# Nanobody variants against Psb28

Target, the photosystem II reaction center Psb28 protein: MAVIQFIQGVNEDVIPDVRLTRSRDGSTGTATFRFANPKVLEAQTTNKGTITGMYLVDEEGELVTRDVNARFVNGKPQGIEAVYIMQSKEDWDRFMRFMERYSEDNGLTFTKANST

Starting nanobody, numbered sequentially along the chain: EVQLVESGGGVVQPGGSLRLSCAASGFDFDFRPMYWYRQAAGIERELIASITPRDRANYVDSVKGRFTISRDNSENTMYLQMNSLRAEDTGLYYCASAKNVTFTRRYVEDDYWGQGTLVTVSS

All structures and binding effects described here were inferred by computation, and none was measured.

1. The first variant changed binder asparagine 100 to glutamate in CDR3, where the asparagine had only grazed target Arg19 and Thr111. The predicted binding call was a large loss, so the starting sequence remained the working design. The variant could not be placed reliably on the target, and the faint original contacts did not explain why.

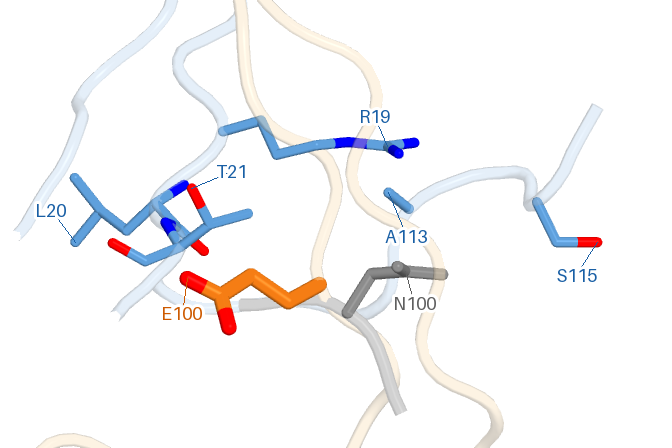
Asparagine 100 to glutamate, laid onto the earlier design's pose, with the old side chain gray, the new one orange and target residues, including Arg19, blue. Each close-up shows one of several predicted models, with close polar atoms joined by dashes; the description keeps to bonds found in a majority of the models.

2. This variant changed arginine 54 to methionine in CDR2 and alanine 98 to proline in CDR3. Arg54 had touched target Met96 and formed a salt bridge with target Glu100, while Ala98 had brushed target Thr111. The modelled interface bound about the same, and neither replacement was kept. Met54 lay against target Asp93, Met96 and Glu100, and Pro98 against Thr111, so added packing may have offset the lost charge pair.

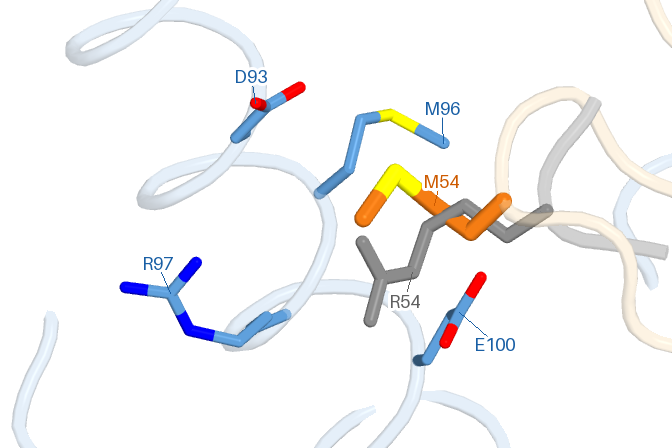
Arginine 54 to methionine, with target Asp93, Met96, Arg97 and Glu100.

3. Changing arginine 106 to asparagine removed a CDR3 side chain salt-bridged to target Asp17. The binder was predicted to become neither tighter nor weaker, and Arg106 stayed. Asn106 made no lasting contact, but binder Tyr35 and Tyr107 gained contacts around target Thr111 and Lys112, possibly compensating.

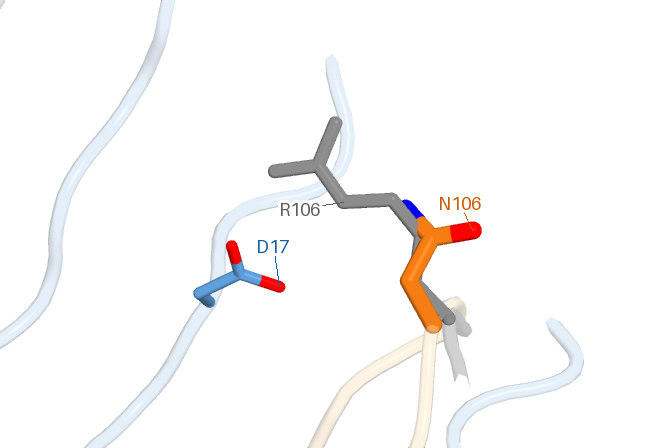
Arginine 106 to asparagine, with target Asp17.

4. Arginine 54 to tyrosine was paired with valine 101 to isoleucine. Arg54 had engaged target Met96 and Glu100, while Val101 in CDR3 had touched target Leu20 and Phe110 and bonded backbone to backbone with Leu20. The computed call was a loss, and both were dropped. No dependable structure emerged, so the cost could not be assigned to either replacement.

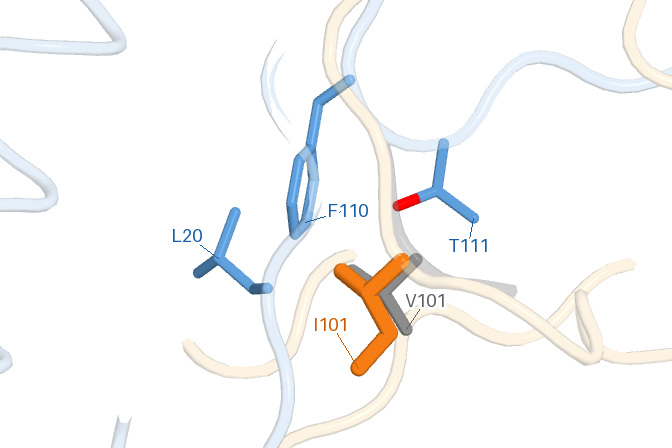
Valine 101 to isoleucine, with target Leu20, Phe110 and Thr111.

5. Next came phenylalanine 31 to isoleucine in CDR1 and threonine 102 to valine in CDR3. Phe31 had covered target Leu20, Thr21, Arg22 and Trp92, and Thr102 had touched target Arg19. The interface was predicted to bind no differently, and the working design stood. Ile31 retained only Trp92, whereas Val102 kept Arg19 and added packing and backbone bonding with target Thr111. A loss at one site may have cancelled a gain at the other.

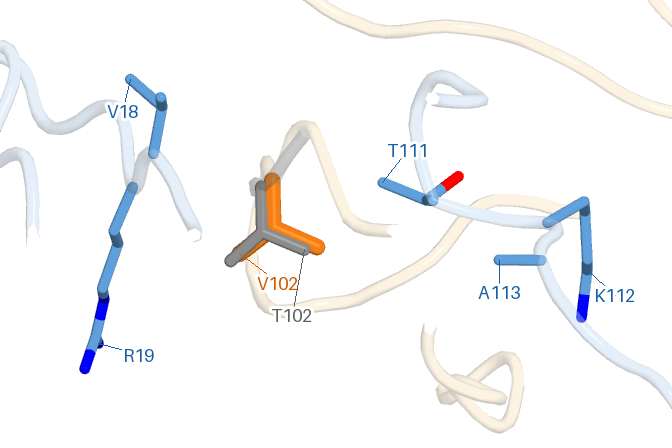
Threonine 102 to valine, with target Val18, Arg19 and Thr111.

6. Arginine 56 to lysine altered the CDR2 partner in a salt bridge with target Glu104. With lysine introduced, the modelled binder held about as tightly, and Arg56 was retained. The bridge survived, although binder Phe103 lost touch with target Leu108. Either positive side chain apparently suited this acidic spot.

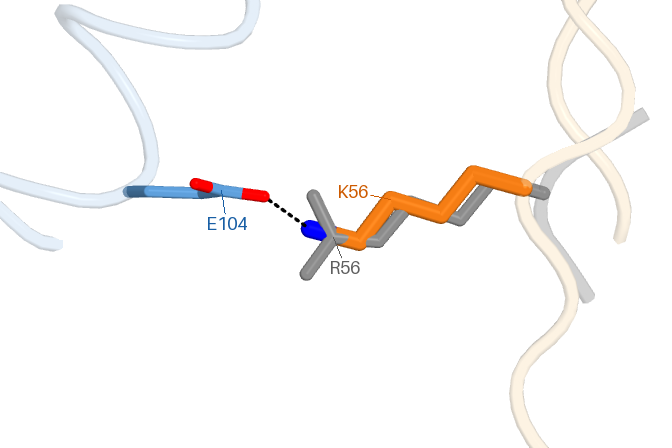
Arginine 56 to lysine, with target Glu104.

7. Aspartate 110 to methionine replaced a CDR3 residue that had no persistent contact with the target. The predicted binding call was a large gain, and this variant became the working design. Met110 rested against target Ala113. Binder Tyr35 and framework Tyr37 left target Lys112 and hydrogen-bonded to the backbones of target Thr111 and Asn114 respectively, with Tyr35 also meeting Ala113. A flexible, nonpolar side chain probably suited the alanine's methyl group better than a carboxylate did, helping the target's C-terminal tail settle against the binder.

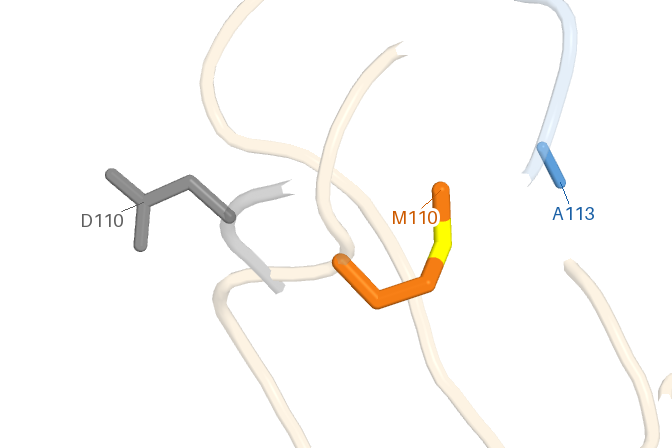
Aspartate 110 to methionine beside target Ala113, with the old binder laid onto the new pose.

8. This variant changed threonine 102 to asparagine. The threonine had leaned on target Arg19 while its backbone hydrogen-bonded to target Thr111. The modelled interface bound worse, and the replacement was discarded. Asn102 preserved the backbone bonding but lost Arg19, and framework Leu47 lost its backbone bond to target Ser115. A polar amide may have fitted the arginine's aliphatic stem less well than a compact, branched side chain.

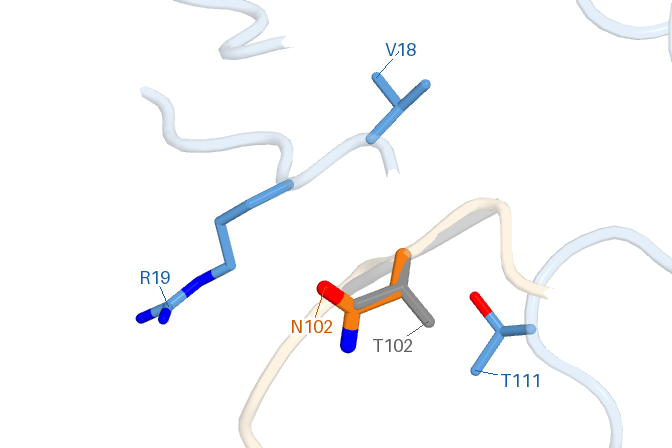
Threonine 102 to asparagine, with target Val18, Arg19 and Thr111.

9. Proline 33 to tyrosine changed a CDR1 residue nestled against target Phe110 and Thr111. The binder was predicted to become much weaker, so Pro33 stayed. There was no trustworthy bound arrangement to inspect, but the large ring may have crowded the site, or the loop may have needed proline's rigidity.

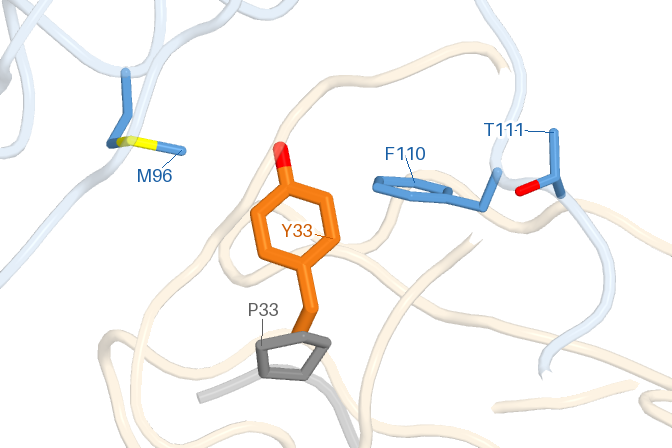
Proline 33 to tyrosine, with target Met96, Phe110 and Thr111.

10. Tyrosine 35 to tryptophan in CDR1 came with asparagine 100 to serine. Tyr35 had bonded to the backbone of target Thr111 and touched Ala113, while Asn100 had skimmed target Arg19 and Thr111. The computed call was a large loss, and neither was carried forward. The variant's placement was uncertain. Tryptophan's bulk beside the target's tail was a plausible cause, though its effect could not be separated from serine's.

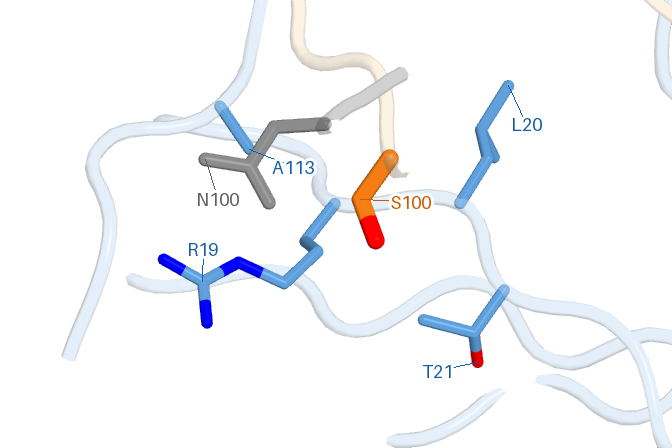
Asparagine 100 to serine, with target Arg19, Leu20, Thr21 and Ala113.

11. Tyrosine 35 to phenylalanine was combined with threonine 102 to valine. Both old residues had hydrogen-bonded to target Thr111, with Tyr35 also touching target Ala113 and Thr102 touching target Arg19. The interface was predicted to bind better, and both replacements entered the working design. Phe35 traded its hydrogen bond for packing against Thr111 and kept Ala113, while Val102 preserved threonine's contacts. Shedding hydroxyl groups may have suited these close-packed positions, but neither replacement could be credited alone.

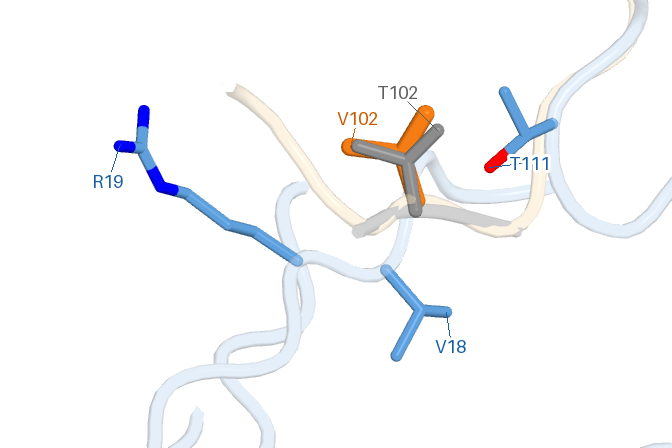
Threonine 102 to valine, with target Val18, Arg19 and Thr111.

12. This variant changed asparagine 100 to glutamate and valine 101 to leucine. Asn100 by now hydrogen-bonded to target Arg19, and Val101 still met target Leu20 and Phe110. With both introduced, the modelled binder became tighter and took over as the working design. Binder Glu100 lay along Arg19 and formed a salt bridge with it, and Leu101 kept valine's contacts. Binder Glu109 gained a hydrogen bond to target Asn114, while binder Asp30 lost its bridge to target Arg22. Because glutamate alone had fared badly in variant 1, any benefit from its charge probably depended on Leu101 or the replacements already adopted.

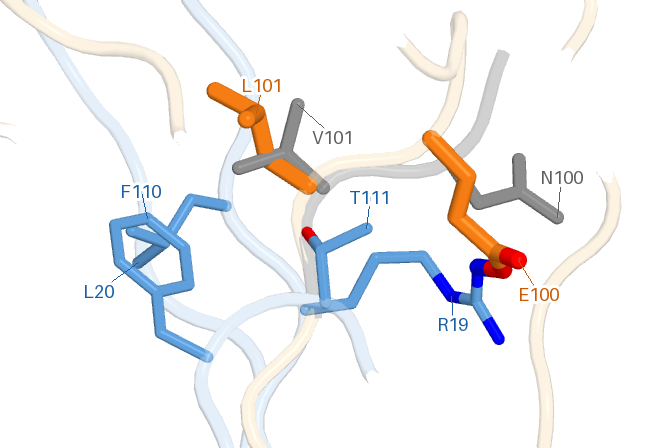
Asparagine 100 to glutamate and valine 101 to leucine, with target Arg19, Leu20 and Phe110.

13. Proline 33 to isoleucine accompanied leucine 101 to valine. Pro33 had touched target Phe110 and Thr111, and Leu101 had touched target Leu20 and Phe110. The predicted binding call was a large loss, and both were rejected. The new residues kept the same partners, although binder Tyr37 and Glu109 lost contacts with target Thr116 and Asn114, and Asp30 regained its bridge. These shifts hardly explained so large a drop. Losing proline's rigidity may have mattered, as may pairing binder Glu100 with Val101 again.

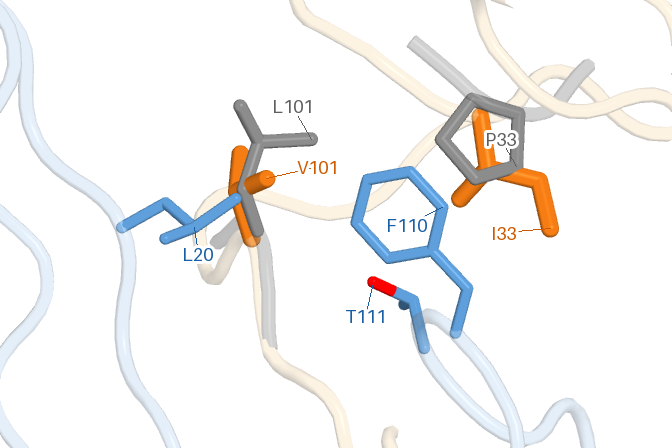
Proline 33 to isoleucine and leucine 101 to valine, with target Leu20, Phe110 and Thr111.

14. Phenylalanine 35 to tyrosine was joined by tyrosine 107 to proline in CDR3. Phe35 had met target Thr111 and Ala113, and Tyr107 had spanned target Lys112, Ala113 and Asn114. The modelled interface bound worse, leaving the working design unchanged. Tyr35 recovered its hydrogen bond, but Pro107 missed Ala113, and packing elsewhere against target Thr111 and Arg19 thinned. Reduced coverage of the tail was a likely contributor.

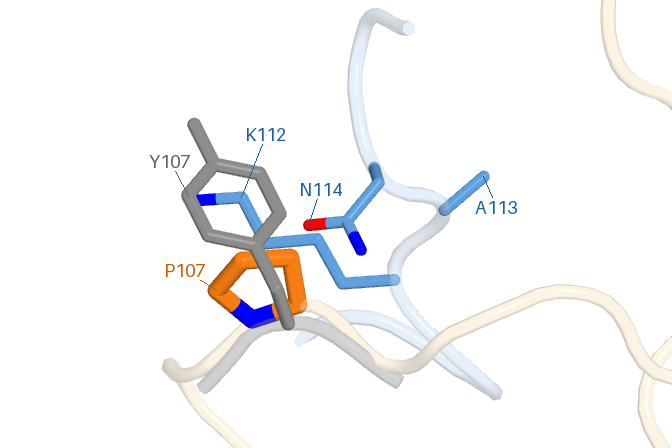
Tyrosine 107 to proline, with target Lys112, Ala113 and Asn114.

15. Threonine 104 to phenylalanine replaced a CDR3 residue that had hydrogen-bonded to target Asp17 and paired with the backbone of target Thr109. The binder was predicted to become far weaker, and Thr104 was kept. No reliable complex was obtained. Phenylalanine lacked the hydroxyl for Asp17, and its bulk may also have disrupted the backbone pairing.

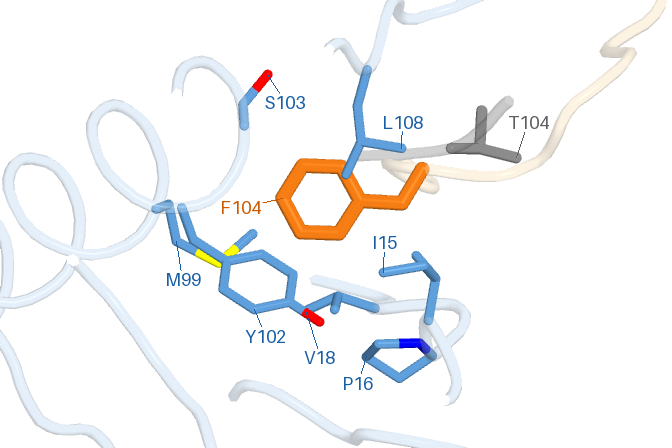
Threonine 104 to phenylalanine, with target Ile15, Pro16, Val18 and Leu108.

16. Arginine 105 to glycine and tyrosine 107 to glutamate were made together in CDR3. Arg105 had bonded to the backbone of target Asn106 and, through its own backbone, to target Lys112. Tyr107 had covered target Lys112 through Asn114. The computed call was a loss, and neither was adopted. Gly105 kept only the Lys112 bond, Glu107 missed target Ala113, and binder Glu109 lost its bond to Asn114. Either the sparser contacts or glycine's flexibility could have loosened the fit.

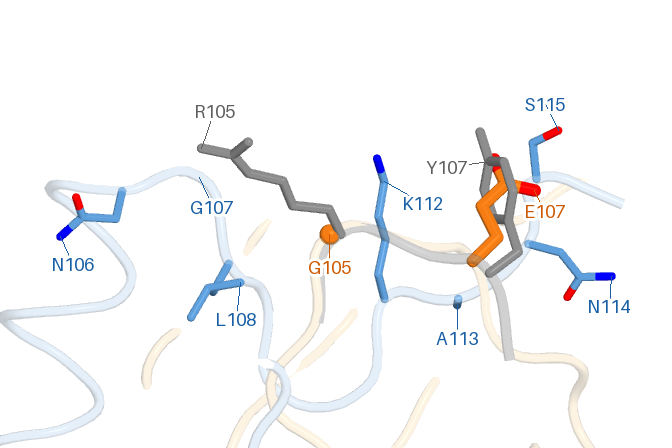
Arginine 105 to glycine and tyrosine 107 to glutamate, with target Asn106, Lys112, Ala113 and Asn114.

17. Proline 33 to tyrosine was paired with phenylalanine 103 to lysine. Pro33 had touched target Phe110 and Thr111, while Phe103 in CDR3 had sat among target Val18, Met96, Met99, Leu108 and Phe110. The interface was predicted to bind far worse, and both were dropped. The variant found no convincing position on the target. Burying a charge in that hydrophobic pocket was probably costly, but Tyr33 alone had already caused a large predicted loss.

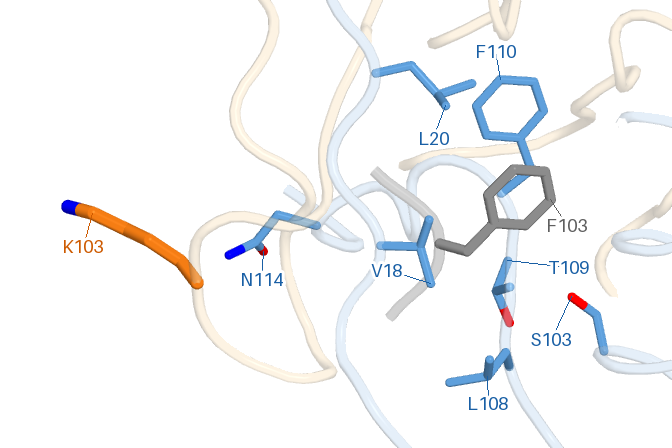
Phenylalanine 103 to lysine, laid onto the earlier design's pose, with target Val18, Leu108 and Phe110.

18. Tyrosine 107 to proline came with valine 108 to isoleucine. Tyr107 had lain along target Lys112 through Asn114, and Val108 had touched target Thr111 and paired with the backbone of Lys112. With both introduced, the modelled binder became weaker, and the working design stood. Ile108 added a backbone bond to Asn114, but Pro107 again missed target Ala113. Binder Glu100 also lost packing against target Arg19, and binder Arg106 lost its bridge to target Asp17. The resemblance to variant 14 suggested proline as the cause, without isolating it.

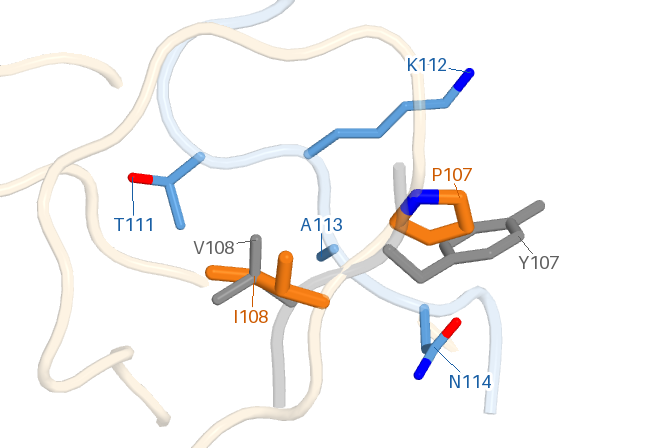
Tyrosine 107 to proline and valine 108 to isoleucine, with target Thr111 through Asn114.

The best design overall was variant 12, which was predicted to bind far better than the start and had a confidently modelled interface. It carried tyrosine 35 to phenylalanine, asparagine 100 to glutamate, valine 101 to leucine, threonine 102 to valine and aspartate 110 to methionine.

Its sequence was: EVQLVESGGGVVQPGGSLRLSCAASGFDFDFRPMFWYRQAAGIERELIASITPRDRANYVDSVKGRFTISRDNSENTMYLQMNSLRAEDTGLYYCASAKELVFTRRYVEMDYWGQGTLVTVSS

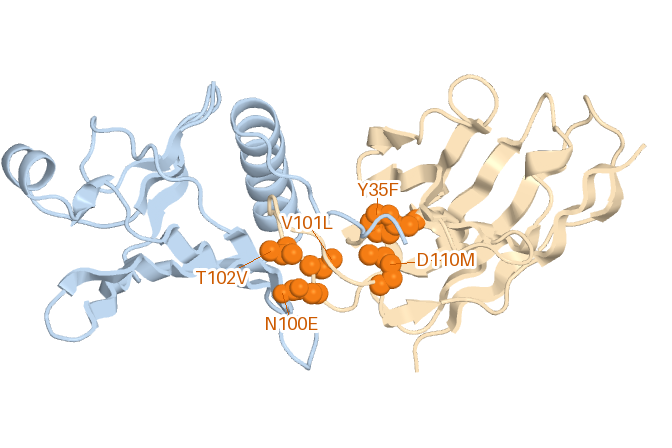
The final complex, with the target pale blue, the binder pale orange and side chains that differ from the start as orange spheres.

Against this target, the predictions favored a CDR3 that paired its backbone with both the strand at target Val18 and Leu20 and the tail from target Thr109 onward. Binder positions 101 to 104 formed this core. The preferred side chains were leucine at 101, a compact branched residue at 102, phenylalanine at 103 for the hydrophobic pocket, and a small hydrogen-bonding threonine at 104.

They also favored nonpolar cover for the target's tail, from Phe110 to Ala113, supplied by binder Pro33, Phe35, Tyr107, Val108 and Met110. Methionine at 110 gave the only predicted gain traceable to a single replacement. Around this core, binder Asp28 and Glu100 complemented target Arg22 and Arg19, while binder Arg54, Arg56 and Arg106 met target Glu100, Glu104 and Asp17. Each of those binder arginines could be replaced in some variant with little predicted effect, whereas glutamate at 100 was favored only alongside Leu101 and the earlier replacements.

The predictions argued against bulky aromatics at binder positions 33 and 104, and against asparagine at 102. Less certainly, because they were only tried in pairs, they disfavored tryptophan at 35, lysine at 103, glycine at 105, and proline or glutamate in place of the aromatic ring at 107.